Mutating an antibody Fv against a Bacillota epimerase

The target, an epimerase from Bacillota or possibly one domain of it: MDNYLEEFGKIFIKEVRDRTIDVFDRKTQGLMKSKESQLLFERVNKLNDEQKSLISDIIPQIVDLSIHNMLCLFEEHDEFQIIVGGENIADISDGLSGELYTSDGWIEKFSEQRY

The starting Fv: VH: EVQLVESGGGLVQPGGSLRLSCAASGFTYDDYGSHWVRQAPGKGLEWVASIFTESGVISYADSVKGRFTISADTSKNTAYLQMNSLRAEDTAVYYCARSDPDYYDPFLDSYVMVYWGQGTLVTVSS VL: DIQMTQSPSSLSASVGDRVTITCRASQSIYSSLAWYQQKPGKAPKLLIYSATSLASGVPSRFSGSRSGTDFTLTISSLQPEDFATYYCQQSGDIYTTFGQGTKVEIK

Co-folded model of the target and the binder:
């Protein structure tokens, strides 16, 4: 089965989207060891539950905008290519950036994180 | 040259106390962690405690919580392990270890133990 | 609490052999894994950090890899000085844990 688009999407969501959200959630929950992360946690910890919930909702929106813009880069600039199994995934897809968010898209199919 | 030298090991009775020291030299670095790791005779490595003095984060293994206290004096570049209510199963060589910023991953907040002392033996027996 | 399951506990090998040691994390730690070598009576020595990166001064016959929560240390051609015990160590949270160790012995 020639499913290079789905192969990339599965790994991309898990290792980029879910990983980024998980790591940043740990930072805002005070689970990191660095001074910079603890200073951020101190500010977040002073917020009420509604404000903390807002922070939690914003995080995946920033991540999704960033990864969407990255996929647009590969659609719009053919001098940069993502090759899976010898195929440029931008050529396989009828809209690489749309693979993220459309019905039956990668986020809905593969993400274990909130969206 | 970077060196870590442990001291304070010895023979102690069950229920007793010891204070281990780990003096560091040859460093100019941000504190990315000071660690104690022990190894019972013929056994594997067991993490005991860590202190990140810049952030104030301290953590302990469950086996030593409430009995051991890690601390550091950054002006002396020395970490300490106060061990109270010692038990026979605490018998081990105690290593101190330190991280190095060249090996720190700031995105995953991942630290590794780059520098190790030679170890100091703690024996808990009657 | 993140558990590290290391295997095998021991192996026998000859000089020149390819040796593979594995660790599995009980939950995702991404690339927050290190490998250490320890010889009898000596402190451990860092070999690999960030799952795949070679520490300074470590020979290129050592390599690390990651597939999800499965981590592998490979020695491509075993040398006499490589007979030692090897440990993985995770640093994915404020707690850290070592694998049980793998003793590599002369066959």
């Amino acid at each position: 089965m020639d499913n290079y688009l789905e192969e990339f999407g599965k790994i991309f969501i898990k290792e980029v989207r879910d990983r980024t959200i998980d790591v940043f959630d740990r930072k805002t929950q005070g689970l990191m060891k660095s001074k910079e992360s603890q200073l951020l946690f101190e500010r977040v910890n002073k917020l009420n539950d509604e404000q903390k919930s807002l922070i939690s909702d914003i995080i995946p929106q920033i991540v999704d905008l960033s990864i969407h813009n990255m996929l647009c880069l590969f659609e719009e600039h053919d001098e940069f290519q993502i090759i899976v199994g010898g195929e440029n995934i931008a050529d396989i897809s009828d809209g690489l950036s749309g693979e993220l968010y459309t019905s039956d898209g990668w986020i809905e199919k593969f993400s274990e994180q909130r969206y | 040259e970077v060196q870590l030298v442990e001291s304070g090991g010895g023979l102690v009775q069950p229920g007793g106390s010891l204070r281990l020291s780990c003096a560091a030299s040859g460093f100019t670095y941000d504190d990315y962690g000071s660690h104690w790791v022990r190894q019972a005779p013929g056994k594997g490595l067991e993490w005991v405690a860590s202190i990140f003095t810049e952030s104030g984060v301290i953590s302990y293994a469950d086996s030593v919580k409430g009995r051991f206290t890690i601390s550091a004096d950054t002006s002396k570049n020395t970490a300490y392990l106060q061990m109270n209510s010692l038990r026979a199963e605490d018998t081990a060589v105690y290593y101190c270890a330190r991280s190095d910023p060249d090996y720190y991953d700031p995105f995953l907040d991942s630290y590794v133990m780059v520098y190790w002392g030679q170890g100091t033996l703690v024996t808990v027996s009657s | 609490d993140i558990q590290m399951t290391q295997s095998p506990s021991s192996l026998s090998a000859s000089v020149g052999d390819r040796v593979t040691i594995t660790c599995r994390a009980s939950q995702s730690i991404y690339s927050s894994l290190a490998w250490y070598q320890q010889k009898p009576g000596k402190a451990p020595k860092l070999l690999i950090y960030s799952a795949t990166s070679l520490a300074s001064g470590v020979p290129s016959r050592f390599s690390g890899s990651r597939s999800g929560t499965d981590f592998t240390l490979t020695i491509s051609s075993l040398q006499p000085e490589d007979f030692a015990t090897y440990y993985c160590q995770q640093s994915g949270d404020i707690y850290t844990t070592f694998g049980q160790g793998t003793k590599v012995e002369i066959k």

The site runs from a helix bearing Glu15 and Arg19, through a loop spanning Gly30 to Ser34, into a helix with Lys35 and Gln38. Initially, most of the binder's contacts converge on Lys33. Binder residues carry H: or L: for the heavy or light chain, target residues have no prefix, and numbering is sequential along each chain. All structures and binding effects are evaluated in silico, not measured.

Round 1 tries H:V57E, replacing a CDR-H2 valine that rests against Lys33 and Gln38. Predicted affinity falls sharply. The glutamate hydrogen-bonds to Gln38 but leaves Lys33, and H:Ser55 loses Lys35. A polar bond seems a poor trade for compact nonpolar contact here.

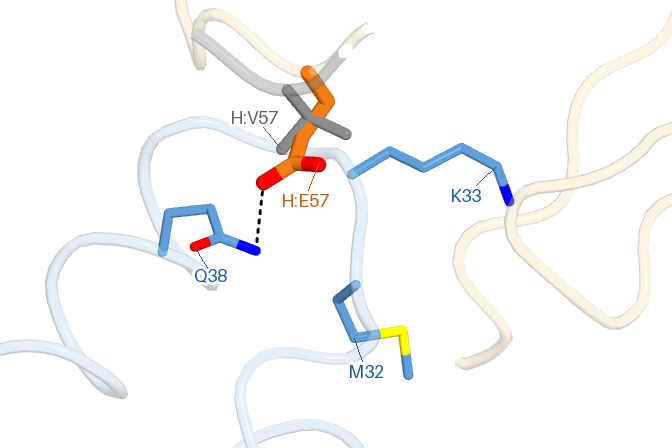
H:V57E near Met32, Lys33 and Gln38, with the old side chain gray, the new one orange and target residues blue. In every panel, a dashed line is a polar contact in that particular model; only those that persist from model to model count as bonds in the text.

Round 2 returns to the starting design with H:F52K and H:E54W, whose original residues lie against Lys33 and Lys35, respectively. The result is a much poorer predicted binder. It has no reliable pose, so any explanation is tentative, but adding a positive charge and removing a negative one beside two lysines is probably unfavorable.

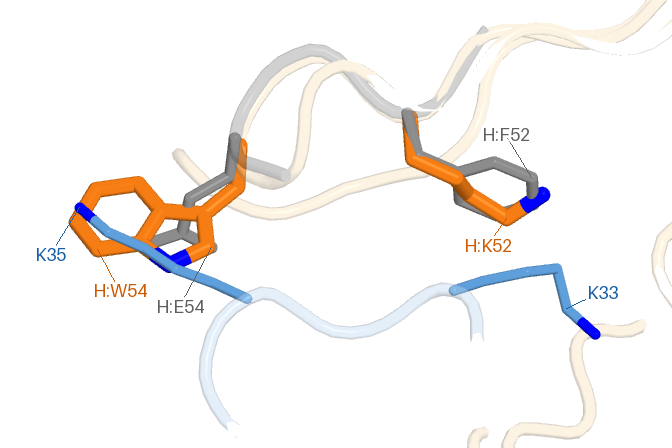
H:F52K and H:E54W laid onto the earlier design's pose, with Lys33 and Lys35.

Round 3 makes H:F52L alone, changing the ring that sits against Lys33. This is predicted to diminish binding. Leucine still reaches Lys33, and L:Ser91 gains a backbone hydrogen bond to it, but H:Asp109 loses its salt bridge there and H:Ser55 leaves Gln38. Hydrophobicity alone apparently cannot replace the ring.

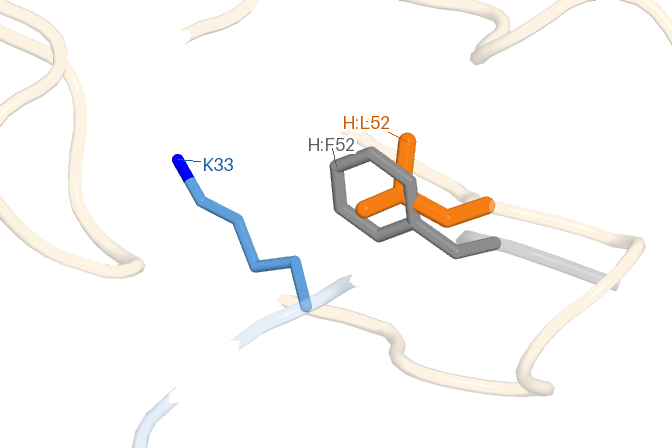
H:F52L beside Lys33.

Round 4 swaps the same Lys33 partner for a polar amide, H:F52Q. Again there is a predicted loss. Glutamine keeps the contact and H:Phe107 picks up Thr20 and Val23, while the H:Asp109 salt bridge disappears. An aromatic face probably suits lysine better, since it can cover the aliphatic stem and attract the charged tip.

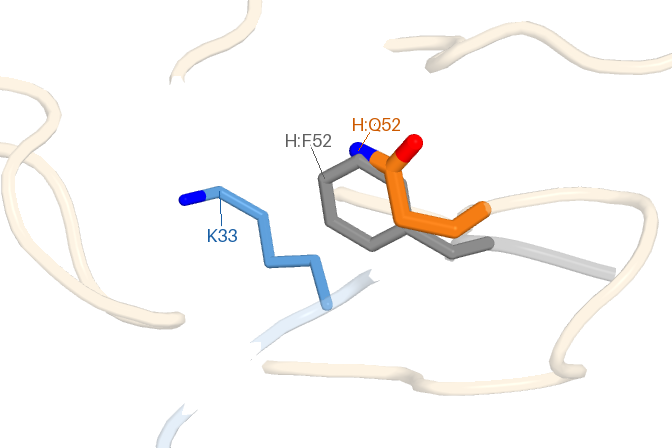
H:F52Q next to Lys33.

In round 5, H:V57N revisits the valine touching Lys33 and Gln38. It is expected to reduce affinity greatly, and the complex cannot be modelled with confidence. Together with the glutamate result, this suggests a preference for nonpolar chemistry at this position.

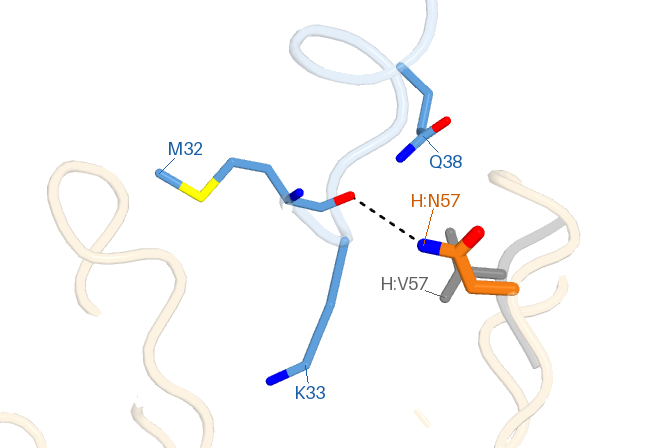
H:V57N with Met32, Lys33 and Gln38.

Round 6 combines L:Y30Q and L:I94W. The tyrosine leans on Arg19 and the isoleucine on Lys33. The pair brings a large predicted loss. Glutamine stays by Arg19, tryptophan contacts Leu31 instead of Lys33, and H:Asp109 loses the hydrogen bond from its backbone to Lys33. Either the missing tyrosine ring or the added bulk could be responsible.

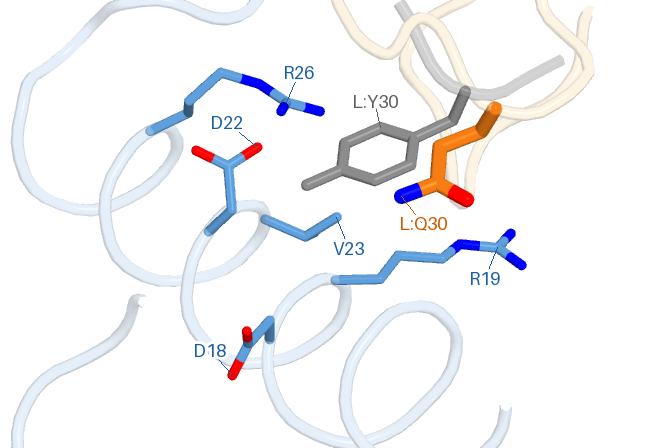
L:Y30Q among Asp18, Arg19, Asp22, Val23 and Arg26.

Round 7 changes two CDR-H3 tyrosines with H:Y104R and H:Y111L. The first only grazes Ser34, while the second lies against Lys33. Predicted affinity falls. The replacements keep those same contacts, so the contacts offer no explanation, though a lost ring or extra positive charge near Lys33 might matter.

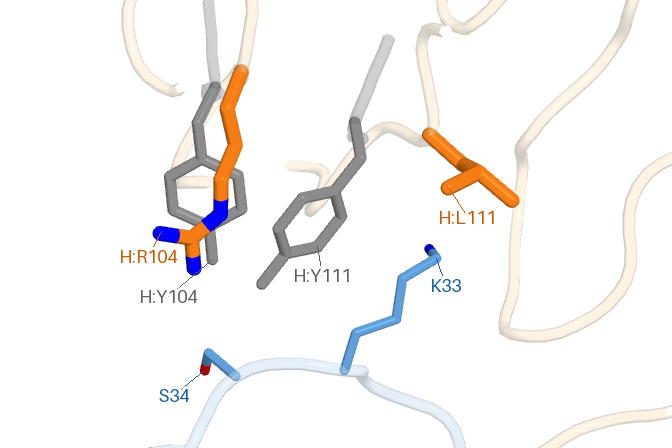
H:Y104R and H:Y111L near Lys33 and Ser34.

Round 8 tests L:D93T, at a CDR-L3 aspartate whose backbone hydrogen-bonds to Lys33. This variant is a better predicted binder and becomes the best design so far. Threonine settles against Leu31, H:Tyr104 reaches Lys33, L:Tyr30 reaches Val23, and the L:Ser28 backbone bonds to Arg26. H:Asp109 gives up its salt bridge and its own backbone's bond to Lys33. Threonine's methyl group probably suits Leu31 better than a carboxylate does, and the broader contact seems to outweigh the losses.

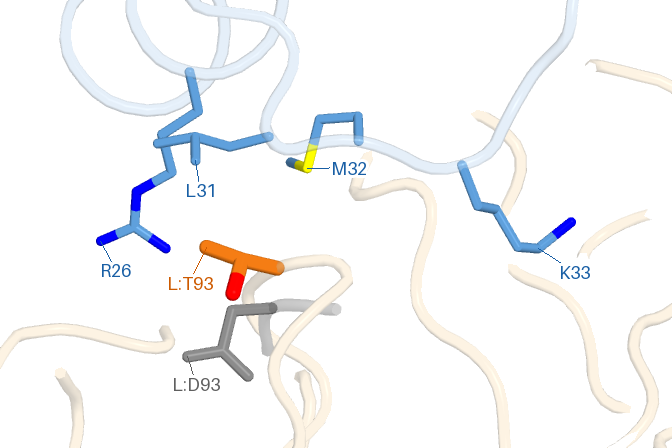
L:D93T with Arg26, Leu31, Met32 and Lys33.

Round 9 adds H:P106V and L:Y30R to that design. The proline only brushes Lys27, whereas the tyrosine now spans Arg19, Asp22 and Val23 and hydrogen-bonds to Asp22. Predicted affinity drops steeply, and no dependable pose emerges. Arginine may be repelled by Arg19, or removing proline may loosen CDR-H3.

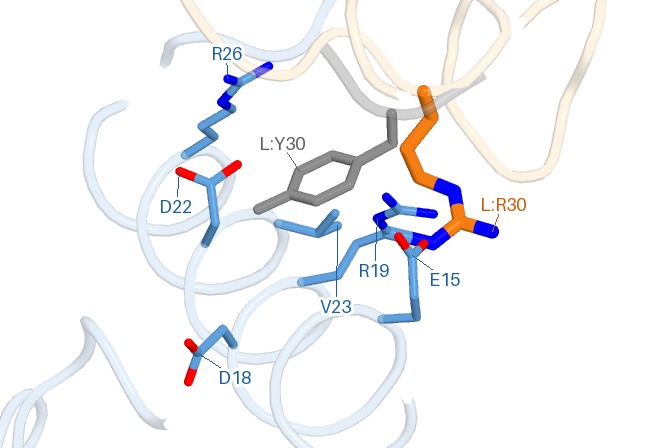
L:Y30R with Glu15, Asp18, Arg19, Asp22, Val23 and Arg26.

Round 10 pairs H:D31S with H:D109R. H:Asp31 is marginally in touch with Lys33, while H:Asp109 contacts Met32 and Lys33 and hydrogen-bonds to the backbone of Lys33 and Ser34. This is predicted to diminish binding severely. The pose is too uncertain to read, but arginine cannot accept hydrogen bonds as aspartate does, and both mutations make the binder more positive against a lysine-rich surface.

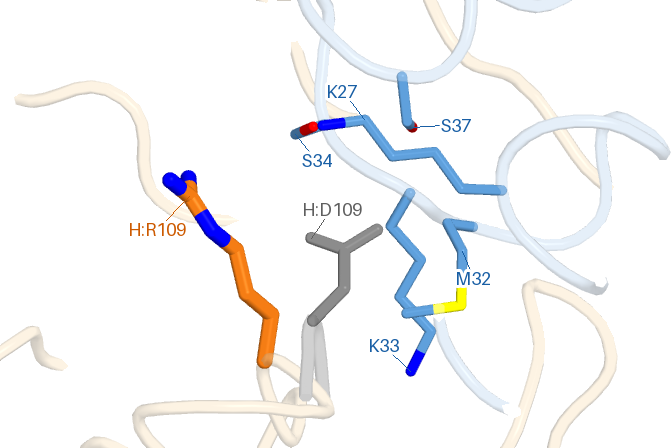
H:D109R near Lys27, Met32, Lys33, Ser34 and Ser37.

Round 11 makes H:F52W and H:D109E, changing the ring on Lys33 and the aspartate that grips the loop backbone. Predicted affinity rises, and both mutations are carried forward. Tryptophan stays on Lys33. Glutamate keeps the backbone bonds, adds hydrogen bonds to Ser34 and Ser37, and forms a salt bridge with Lys27. Its longer reach is a plausible reason, although this round cannot separate the mutations.

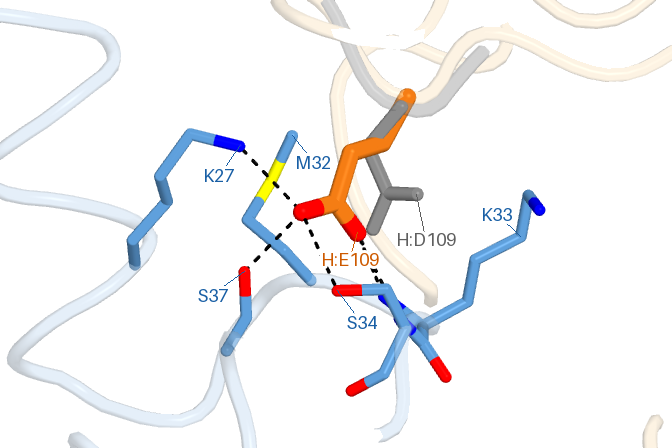
H:D109E with Lys27, Met32, Lys33, Ser34 and Ser37.

Round 12 introduces H:L108E and L:G92A. The leucine by now only skims Arg19, Val23 and Met32, and the glycine's backbone bonds to Arg26. The pair gives a predicted gain and joins the best design so far. Glutamate forms a salt bridge with Arg19 and rests on Val23, while L:Ser31 gains a hydrogen bond to Arg19. Alanine loses the Arg26 bond and sits only loosely near Arg26 and Met32. Charge pairing with Arg19 may explain the gain, but neither mutation is tested alone.

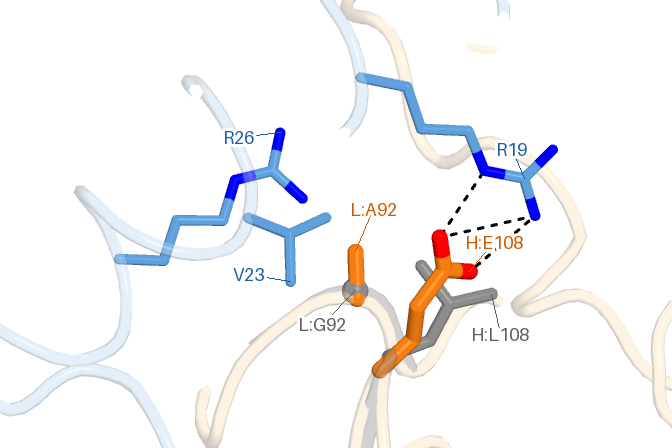
H:L108E and L:G92A with Arg19, Val23 and Arg26.

Round 13 reverts the tryptophan on Lys33 with H:W52F. Predicted affinity is essentially unchanged, so tryptophan stays. Phenylalanine makes the same contact, and H:Glu54 gains a salt bridge with Lys33. Either ring seems to serve, which points to H:D109E as the main contributor in round 11.

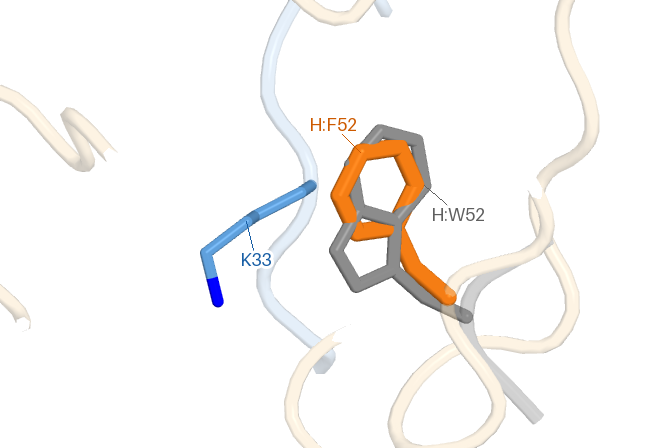
H:W52F against Lys33.

Round 14 tries L:S31T, at the serine that hydrogen-bonds to Arg19. There is no appreciable predicted gain or loss, and serine is retained. Threonine makes the same bond, presumably because it also offers a hydroxyl.

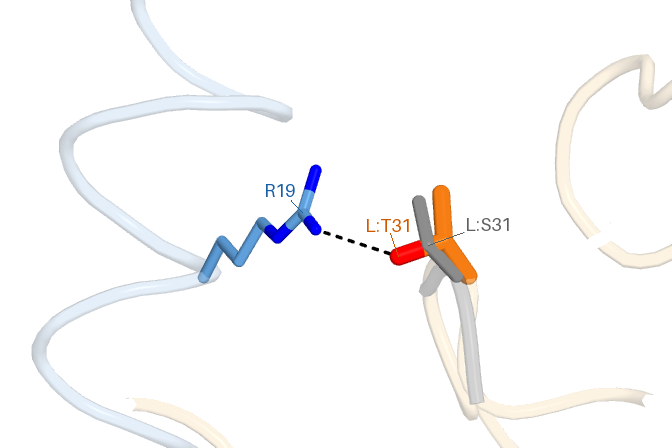
L:S31T beside Arg19.

In round 15, H:S110D replaces a serine with no consistent target contact. Predicted binding stays level, and the mutation is not kept. Aspartate only just reaches Lys33, and H:Glu108 slips off Val23. Extra negative charge seems to do little without a well-placed partner.

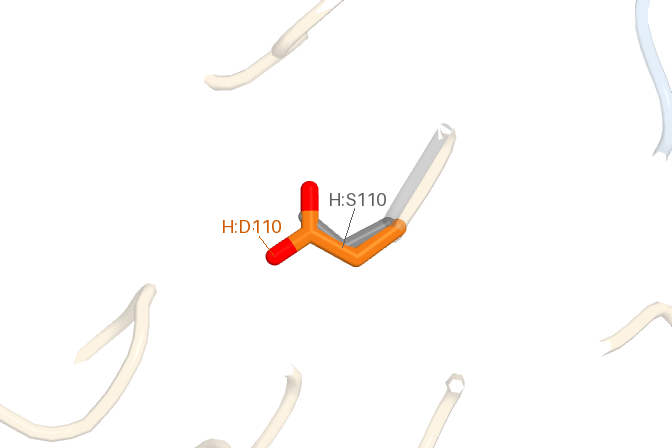
H:S110D, with no target residue close enough to be drawn.

Round 16 tests L:S28Q, where the serine's backbone bonds to Arg26. The variant is about as good a predicted binder, so serine remains. The bond survives, as one would expect of an interaction made by the main chain.

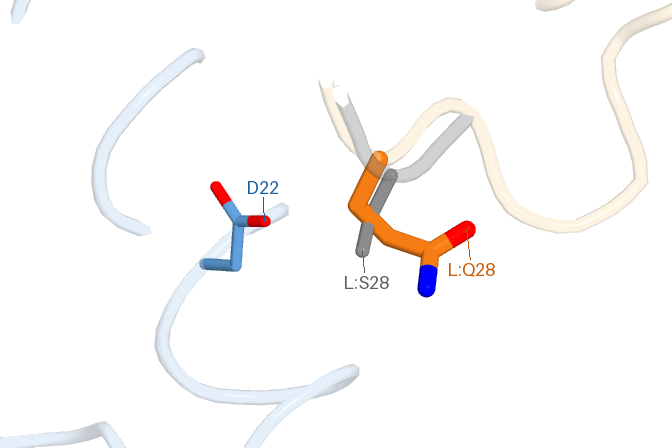
L:S28Q near Asp22.

Round 17 combines H:E109D with L:S31I. The glutamate engages Lys27, Met32, Ser37 and the Lys33–Ser34 stretch, and the serine bonds to Arg19. Together the mutations are expected to reduce affinity. Aspartate holds the loop backbone but loses the Lys27 salt bridge and the added bonds to Ser34 and Ser37, while isoleucine cannot hydrogen-bond to Arg19. H:Phe107 also loses its backbone bond to Lys27, and H:Glu108 leaves Val23. The loss fits the value of glutamate's reach, though isoleucine may share the blame.

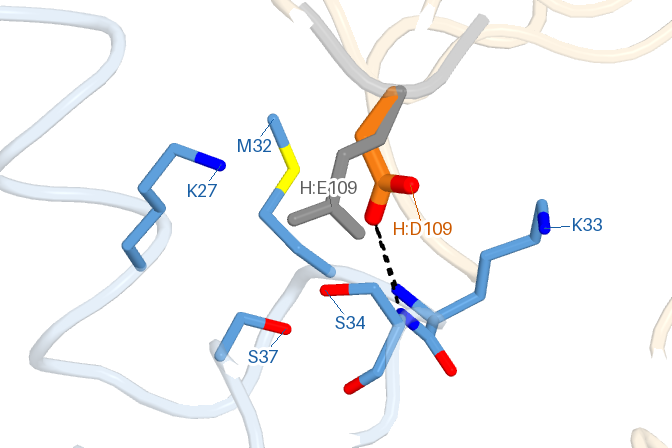
H:E109D with Lys27, Met32, Lys33, Ser34 and Ser37.

The overall best is the round 12 design, carrying H:F52W, H:L108E, H:D109E, L:G92A and L:D93T. It has a confidently modelled interface and is a far better predicted binder than the start.

Its sequence: VH: EVQLVESGGGLVQPGGSLRLSCAASGFTYDDYGSHWVRQAPGKGLEWVASIWTESGVISYADSVKGRFTISADTSKNTAYLQMNSLRAEDTAVYYCARSDPDYYDPFEESYVMVYWGQGTLVTVSS VL: DIQMTQSPSSLSASVGDRVTITCRASQSIYSSLAWYQQKPGKAPKLLIYSATSLASGVPSRFSGSRSGTDFTLTISSLQPEDFATYYCQQSATIYTTFGQGTKVEIK

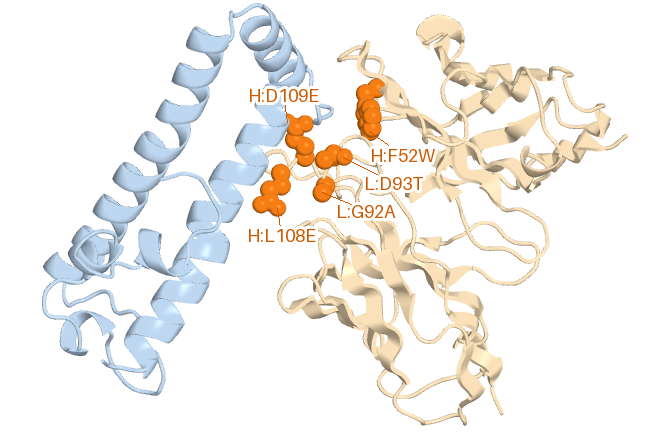
The whole final complex, with the target pale blue, the binder pale orange and side chains that differ from the start as orange spheres.

The predictions favor a binder that surrounds Lys33 with aromatic and nonpolar side chains: tryptophan or phenylalanine at H:52 and valine at H:57. Uncharged threonine is preferred to aspartate at L:93, beside Leu31. Acids look useful where they reach a definite partner, notably glutamate at H:109 for Lys27, Ser34, Ser37 and the loop backbone, and probably glutamate at H:108 for Arg19. Serine or threonine at L:31 supplies a hydroxyl to Arg19, while L:28 and H:110 tolerate the substitutions tried.

The predictions argue against polar replacements at H:57 and non-aromatic ones at H:52. On the weaker evidence of paired mutations, they also favor keeping L:Tyr30 on the Arg19 helix, keeping L:Ile94 and H:Tyr111 against Lys33, and avoiding new lysines or arginines opposite this already basic site.